# A minibinder for the Pseudomonadota CENP-V/GFA domain-containing protein

Target sequence: MSDCYLGSCLCGGVRYSVTGFSDQVANCHCSMCRKFHGAAYGTLVGVQGLKWLSGTALIKEFVAPNGTIRTFCSNCGSSLGFRVHGAVLENIELAISTFDVDIPVAVDAQIYTDYKANWCELQPGVPAFSEGRKG

Starting binder sequence: WHWHSGLSREEQLRNIEKQIVRLKGFRAKLQVKIDIVKGLVAANQGKTTKLAKLKAKLRDLKDQYHQTSDIIDRLKRLQ

Predicted starting complex, target first:
């Protein structure tokens, strides 16, 4: 009945499954996302039904001064997740790039574009916001 | 690690409120830093290299400020 969407880190040591997704997916150009994801932007998606299937001993966390928590594979460095300290489990977001299958979501916004890298262009036709989403 | 080790809804709400208070304090400290760097930008007009470094710092602080505000808003929606 419900679908199961699989993902993993680059080395394959961390594996997970989810059963659902939030409906808002943004490319985030803020400096923290650029540094954590090693890219012009980071793309995270809220998920439901997250299960860590293997490799939880490899998962490490970086806790920023503002209390945000970014998770990654300690063996290969893959960026895996984002959550806010004190939030319930259902507000965890995963790096969309680590899914091993097609997923039924699409990027619908570009956010924090005032902080975009000068060497990358925005996607035409996708709404852009100088900071977070407005509505 | 265990992010959901049996906390009641009431305990979760208390933790969320504590985090909101902490984030508001952090944001206030960011505002103080922003104001200081704005003053330095104004005081260093015409010093090309120094001005560029100060503007980059100001941009970074504003990015952090707005992200902290978004996090506070996310936490408020969990209540």
């Amino acid at each position: 009945m419900s679908d199961c969407y699989l993902g993993s880190c680059l080395c394959g040591g961390v594996r997970y499954s989810v059963t659902g997704f939030s409906d808002q997916v943004a490319n985030c150009h803020c400096s923290m996302c650029r540094k954590f994801h090693g890219a012009a932007y980071g793309t995270l998606v809220g998920v439901q039904g997250l299960k860590w299937l293997s490799g939880t001993a490899l998962i490490k966390e970086f806790v920023a001064p503002n209390g945000t928590i970014r998770t990654f594979c300690s063996n290969c460095g893959s960026s895996l997740g984002f959550r806010v300290h004190g939030a319930v489990l259902e507000n965890i977001e995963l790096a969309i790039s680590t899914f091993d299958v097609d997923i039924p979501v699409a990027v619908d916004a570009q956010i924090y574009t005032d902080y975009k890298a000068n060497w990358c262009e925005l996607q035409p036709g996708v709404p852009a916001f100088s900071e977070g989403r407005k509505g | 690690w265990h992010w959901h080790s049996g906390l009641s809804r009431e305990e979760q709400l208390r933790n969320i409120e504590k985090q909101i208070v902490r984030l508001k304090g952090f944001r206030a400290k960011l505002q103080v830093k922003i104001d200081i760097v704005k003053g330095l930008v104004a005081a260093n007009q015409g010093k090309t290299t120094k001005l560029a470094k100060l503007k980059a710092k100001l941009r970074d602080l504003k990015d952090q400020y707005h992200q902290t505000s978004d996090i506070i808003d996310r936490l408020k929606r969990l209540q």

All structures and binding outcomes here are computed predictions, and none has been measured in an assay.

## Binder helix 2 at target N66 and S31

The I71N mutant is predicted to bind the target far more tightly than the starting design. I71, on the binder's helix 2, rests against target T68 and V84. Asparagine stays against V84 and adds a hydrogen bond to the backbone of target N66, while binder R74 settles onto target F82 and V84. The site probably suits a compact side chain that can pair with a polar backbone group, which isoleucine cannot do. I71N is carried forward.

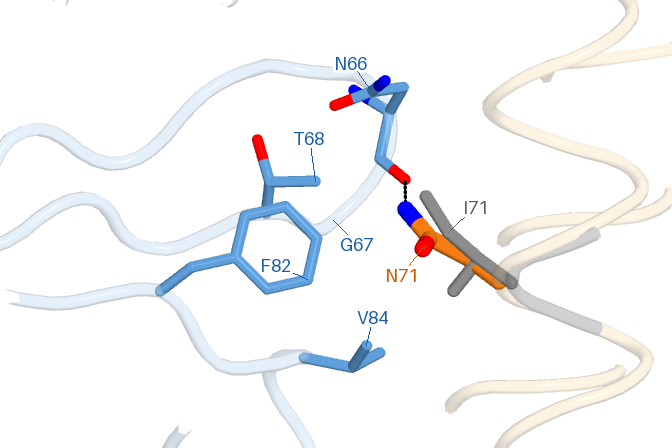
I71N beside target N66, T68 and V84, with the old side chain gray, the new one orange and target residues blue. Each close-up shows one of several predicted models, with close polar atoms joined by dashes; the description keeps to bonds found in a majority of the models.

The D63I mutant is expected to lose affinity relative to the best design so far. Binder D63 lies against target C30 and Y115 and hydrogen-bonds to both the backbone and side chain of target S31. Isoleucine touches target M32 and Y115 but cannot accept hydrogen bonds, which likely explains the loss. D63 stays.

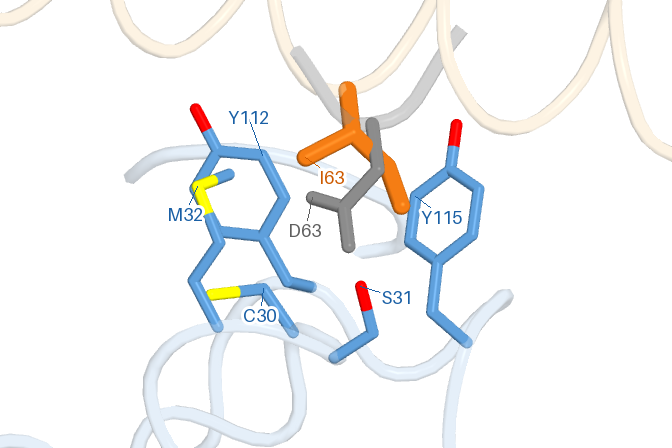
D63I beside target C30, S31, M32 and Y115.

With R59E, N71D and L78I together, predicted affinity falls sharply. The binder shifts its pose. Its position 59 leaves the target's D114–K116 loop, and position 78 leaves target A87 and N91. Binder D71 gains a salt bridge to target R70 and hydrogen-bonds to target N66 and T68, but this apparently cannot offset the losses. No single edit can be blamed, and none is kept.

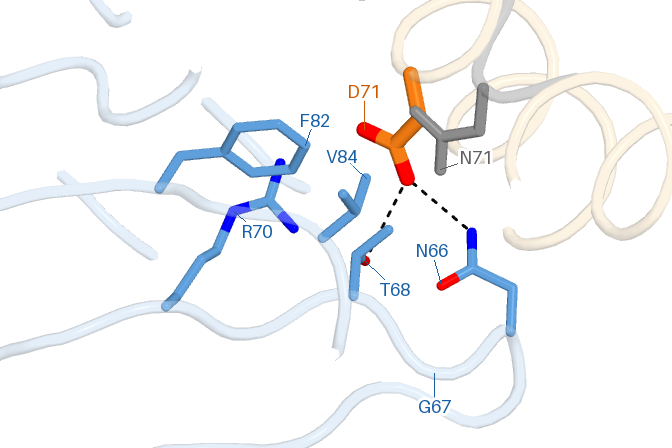
N71D beside target N66, T68, R70 and F82.

## The target's V84–A87 stretch and Y112

The Q19N mutant should, by prediction, bind about as well as the best design so far. On binder helix 1, the shorter amide still reaches target H85 and G86, and binder R22 picks up a hydrogen bond to H85. This loop seems to accept either amide. Q19 is retained.

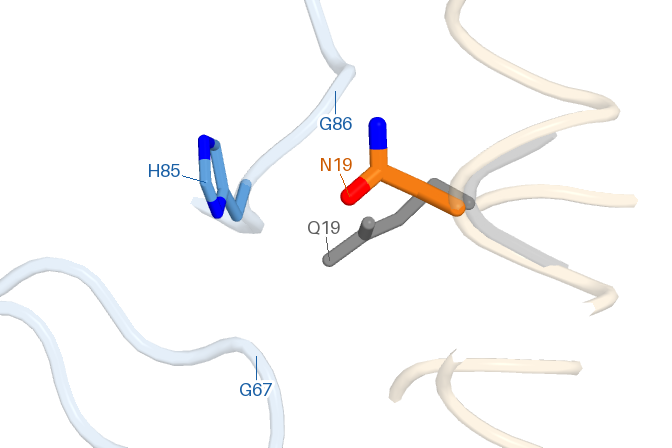
Q19N beside target H85 and G86.

With N71Y, the binder is expected to bind far less tightly. Binder N71 bonds to the target N66 backbone and touches V84, whereas the tyrosine mutant cannot be placed reliably on the target, so its contacts are unknown. The ring may be too large for a site that holds asparagine or isoleucine. N71 stays.

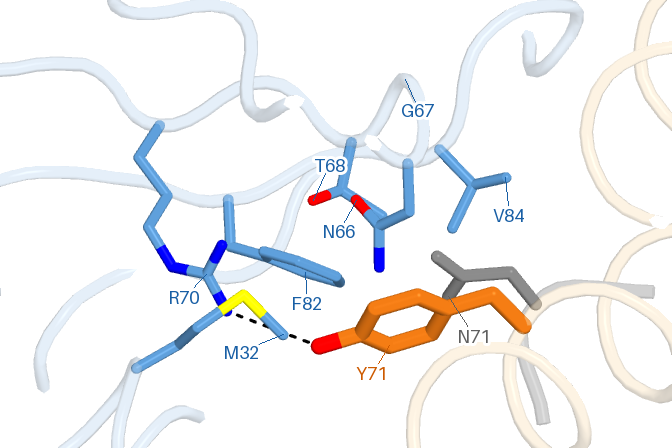
N71Y among target N66, T68, F82 and V84.

The N15D mutant is modelled to bind about as tightly as the best design so far. N15, on binder helix 1, only grazes target G86, and aspartate makes no lasting contact. A charge this peripheral probably has little to act on. The edit is not kept.

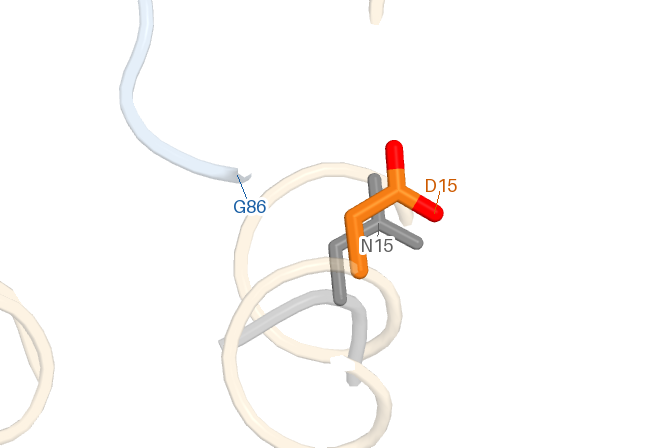
N15D near target G86.

The D70W mutant is predicted to lose affinity. D70, on binder helix 2, hydrogen-bonds to target Y112. Tryptophan lies against target I111 and Y112 without that bond, and binder H66 and Q67 each give up an interaction with Y112. Extra nonpolar surface appears to be a poor trade for this arrangement, and D70 stays.

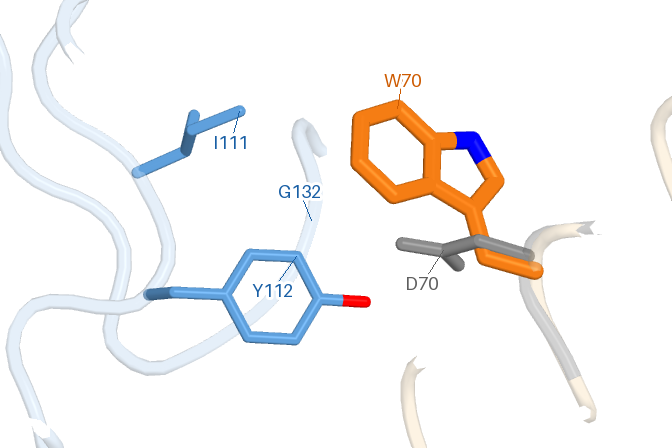
D70W beside target I111 and Y112.

The I16Q mutant's computed affinity is essentially maintained. I16, on binder helix 1, brushes target G86, and glutamine brushes both G86 and A87. Neither seems engaged enough for polarity to matter. I16 is retained.

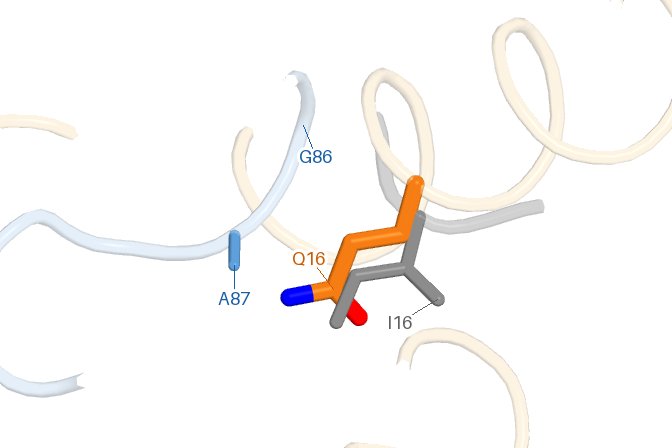
I16Q near target G86 and A87.

## The target's D114–K116 loop

The R59Y mutant should bind less tightly than the best design so far, according to the prediction. R59, on binder helix 2, leans on target Y115 and hydrogen-bonds to the backbone of D114 and K116, although it also sits near the like charge of target R34. Tyrosine keeps only the Y115 contact. The edit is dropped.

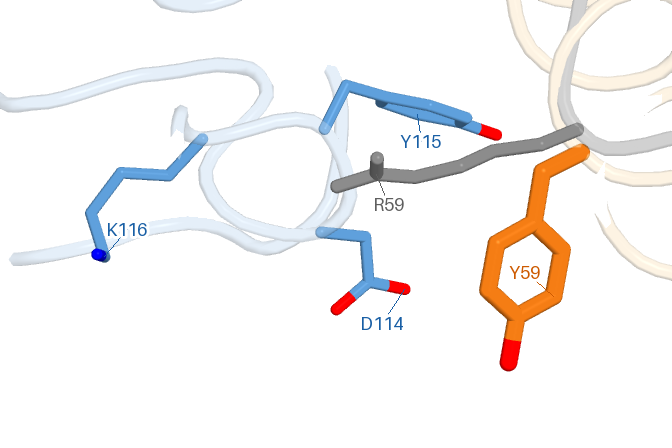
R59Y beside target D114, Y115 and K116.

With R59L, the binder is expected to bind about as tightly as with arginine. Leucine also keeps only the contact with target Y115, so missing hydrogen bonds alone cannot explain the tyrosine result. Relief from repulsion by target R34 may offset their loss, with the aromatic ring paying some further cost. R59 stays.

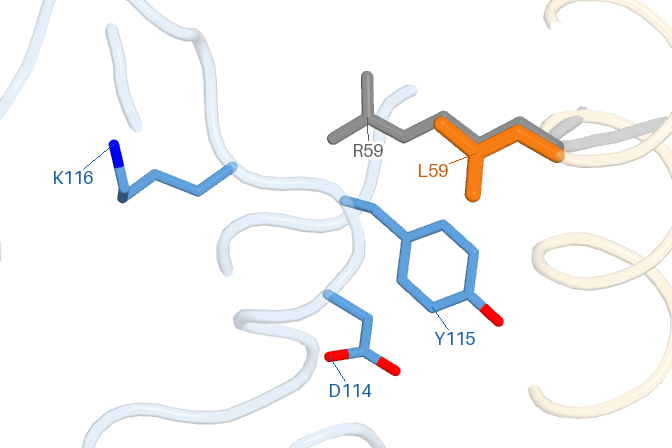
R59L beside target D114, Y115 and K116.

The R59N mutant is predicted to bind about as tightly as the best design so far. Asparagine likewise gives up the backbone bonds and touches only target Y115. Polar and nonpolar side chains of modest size are thus both tolerated. Tyrosine's bulk may set it apart, but the contacts do not show why it fares worse. R59 is again retained.

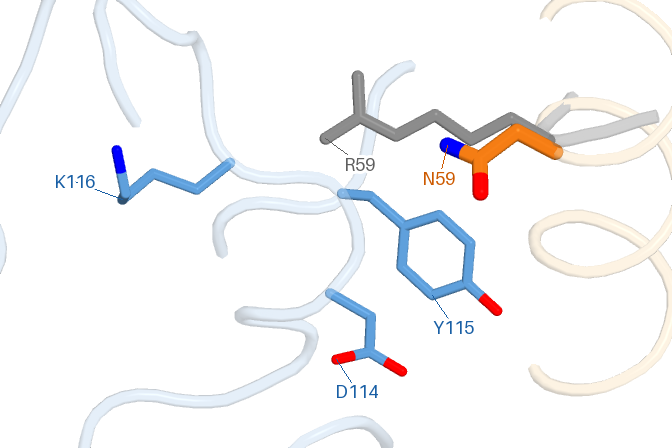
R59N beside target D114, Y115 and K116.

## The target's C30–M32 patch and the wider interface

The Q67M mutant is expected to gain affinity. On binder helix 2, both residues nestle against target C30, M32 and Y112, with a backbone hydrogen bond to Y112. Methionine's flexible, nonpolar side chain plausibly suits these sulfur-containing and aromatic neighbours better than an amide does. Elsewhere, binder Q19 gains a hydrogen bond to target H85, and binder Q64 now touches target M32 and bonds to N66. Q67M joins I71N in the best design so far.

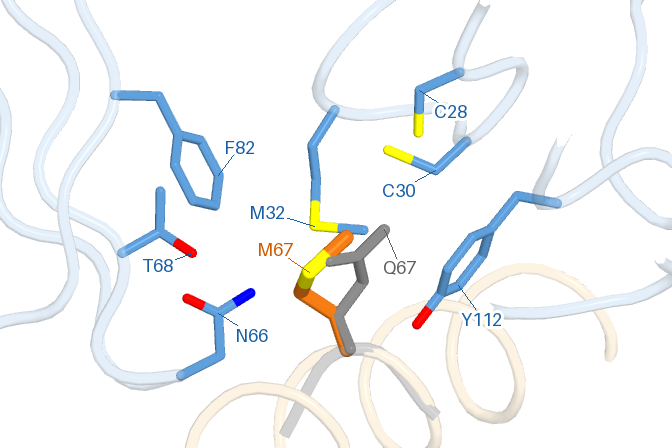
Q67M among target C30, M32 and Y112.

With Q12S, K62R and D63R combined, computed affinity drops steeply. Beforehand, binder Q12 touches target V88, binder K62 touches target Y115, and binder D63 bonds to target S31. The mutant has no dependable modelled pose to compare. Replacing the acceptor for S31 with a long, positive side chain is a plausible cause, but the edits are not separated. All are discarded.

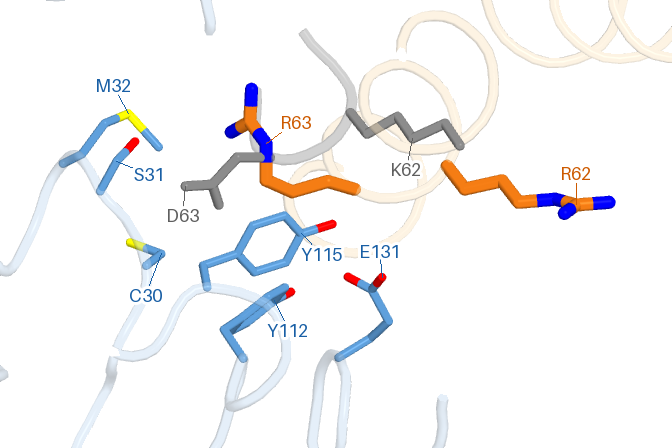
D63R and K62R near target S31, Y115 and E131.

The L78Y mutant should match the best design so far in predicted binding. At the end of binder helix 2, tyrosine covers target A87 and N91 as leucine does, while binder H4 loses a hydrogen bond to target E90. There appears to be room for a ring but no net benefit. L78 stays.

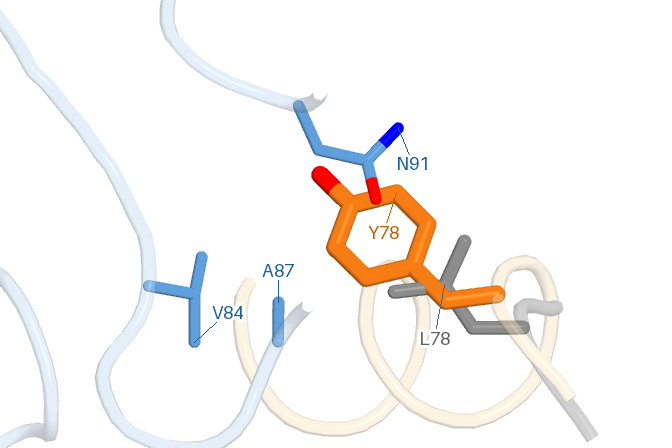
L78Y beside target V84, A87 and N91.

With N15T, F26M and Q64M, the binder is expected to bind less tightly. Binder T15 meets target G86 more fully, and binder M26 keeps phenylalanine's contacts with target P65 and N66. Binder M64 touches target M32 and N66 but loses glutamine's hydrogen bond to N66, and bonds from binder H4 and Q19 also disappear. These polar losses or the missing ring could be responsible. None of the edits is kept.

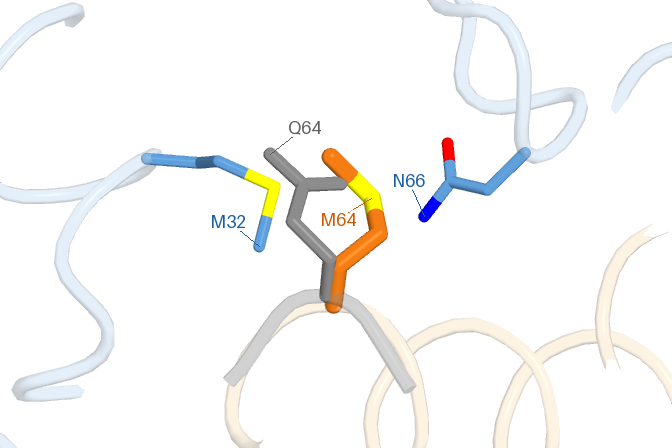
Q64M beside target M32 and N66.

The H66K mutant is modelled to bind far less tightly than the best design so far. On binder helix 2, lysine preserves histidine's contacts with target Y112 and E131 and even adds a salt bridge to E131, so the local contacts do not explain the drop. The cost may lie elsewhere: binder M67 trades target C30 for T68, and binder N71 and H4 lose hydrogen bonds to target T68 and E90, respectively. H66 stays.

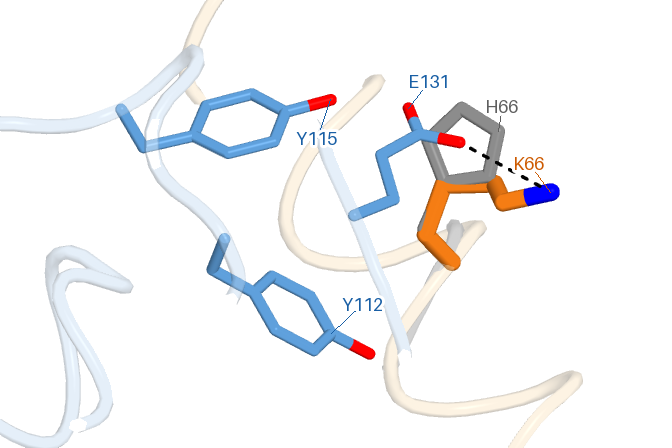
H66K beside target Y112, Y115 and E131.

The mutant with F26Y and Q64D is predicted to gain affinity. Y26, on binder helix 1, keeps a ring against target P65 and N66. D64, on binder helix 2, keeps a hydrogen bond to target N66 but no longer touches M32. Aromatic rings often stack well on proline, and a carboxylate is a strong acceptor for an amide. Either could help, but no new contact accounts for the gain. Both edits are carried forward.

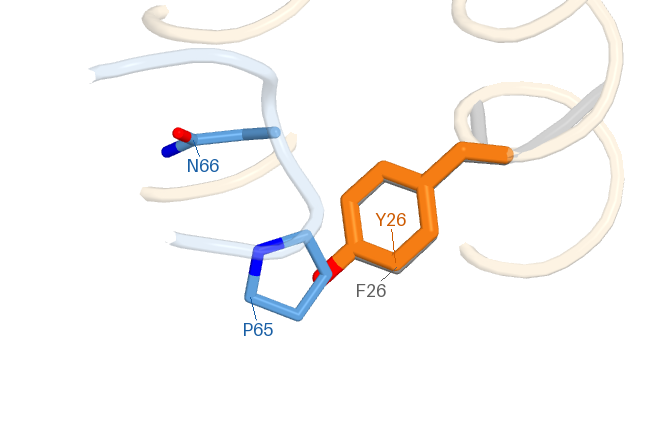
F26Y beside target P65 and N66.

With Q19E, G25A and D63E, predicted affinity increases. Binder E19 adds a hydrogen bond to target H85 and contact with G86. The longer binder E63 preserves aspartate's bonds to target S31, fits against that residue and adds a backbone hydrogen bond with target Y115, although binder R59 and K62 loosen their hold on that loop. Binder A25, like glycine, has no lasting target contact but may steady helix 1. The credit cannot be divided, and all three edits are kept.

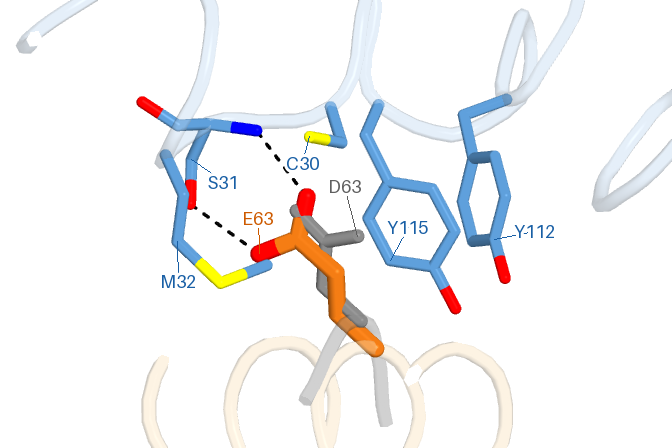
D63E beside target C30, S31, M32 and Y115.

The K62A mutant should, as modelled, bind about as well as the best design so far. On binder helix 2, both lysine and alanine only skim target Y115, so the long side chain probably contributes little. K62 is retained.

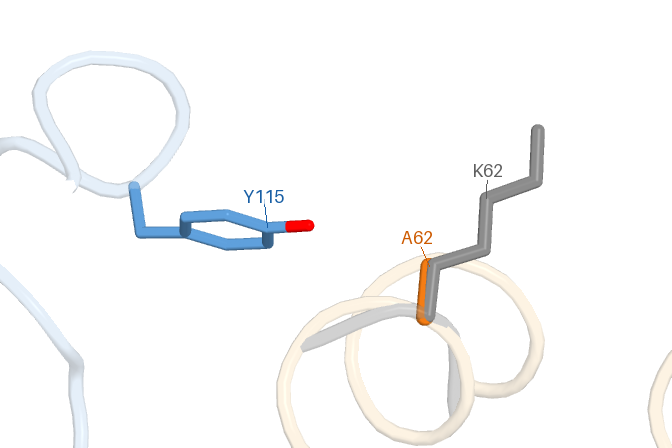
K62A near target Y115.

## The whole interface

The best design overall carries Q19E, G25A, F26Y, D63E, Q64D, Q67M and I71N. It has a confidently modelled interface and is predicted to bind far more tightly than the starting design.

Final binder sequence: WHWHSGLSREEQLRNIEKEIVRLKAYRAKLQVKIDIVKGLVAANQGKTTKLAKLKAKLRDLKEDYHMTSDNIDRLKRLQ

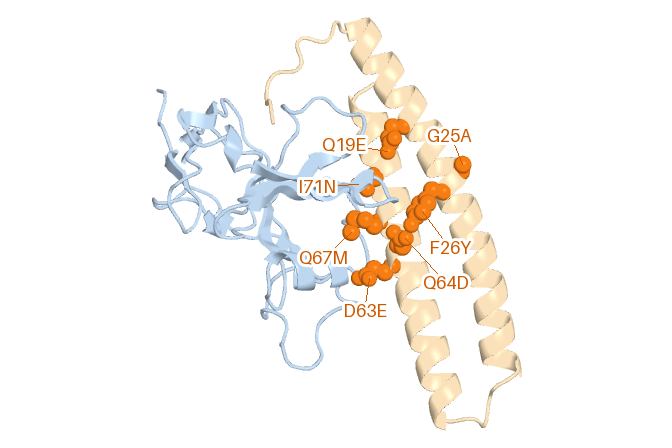
The final complex, with the target pale blue, the binder pale orange and side chains that differ from the start as orange spheres.

The predictions favor a binder whose helix 2 places hydrogen-bonding groups around a nonpolar centre. The clearest single-edit gains come from a compact amide at position 71, bonding to target N66 and T68, and methionine at 67, against target C30, M32 and Y112. Around them, the favored choices are a carboxylate at 63 for target S31, and histidine at 66 and aspartate at 70 for target Y112.

An aromatic ring at binder position 26 against target P65, an acceptor at 64 for target N66 and glutamate at 19 for target H85 are also favored, though only on the evidence of combined edits. Binder W1 and W3 cover the patch around target W52, and binder R74 and L75 meet target V84, but these are never varied. Binder positions 15, 16, 62 and 78 tolerate the single edits tried, and 59 accepts arginine, leucine or asparagine.

The predictions argue against large rings at binder positions 59, 70 and 71, a side chain at 63 that cannot accept hydrogen bonds, and lysine at 66. They also caution against adding a salt bridge at the expense of the surrounding contacts.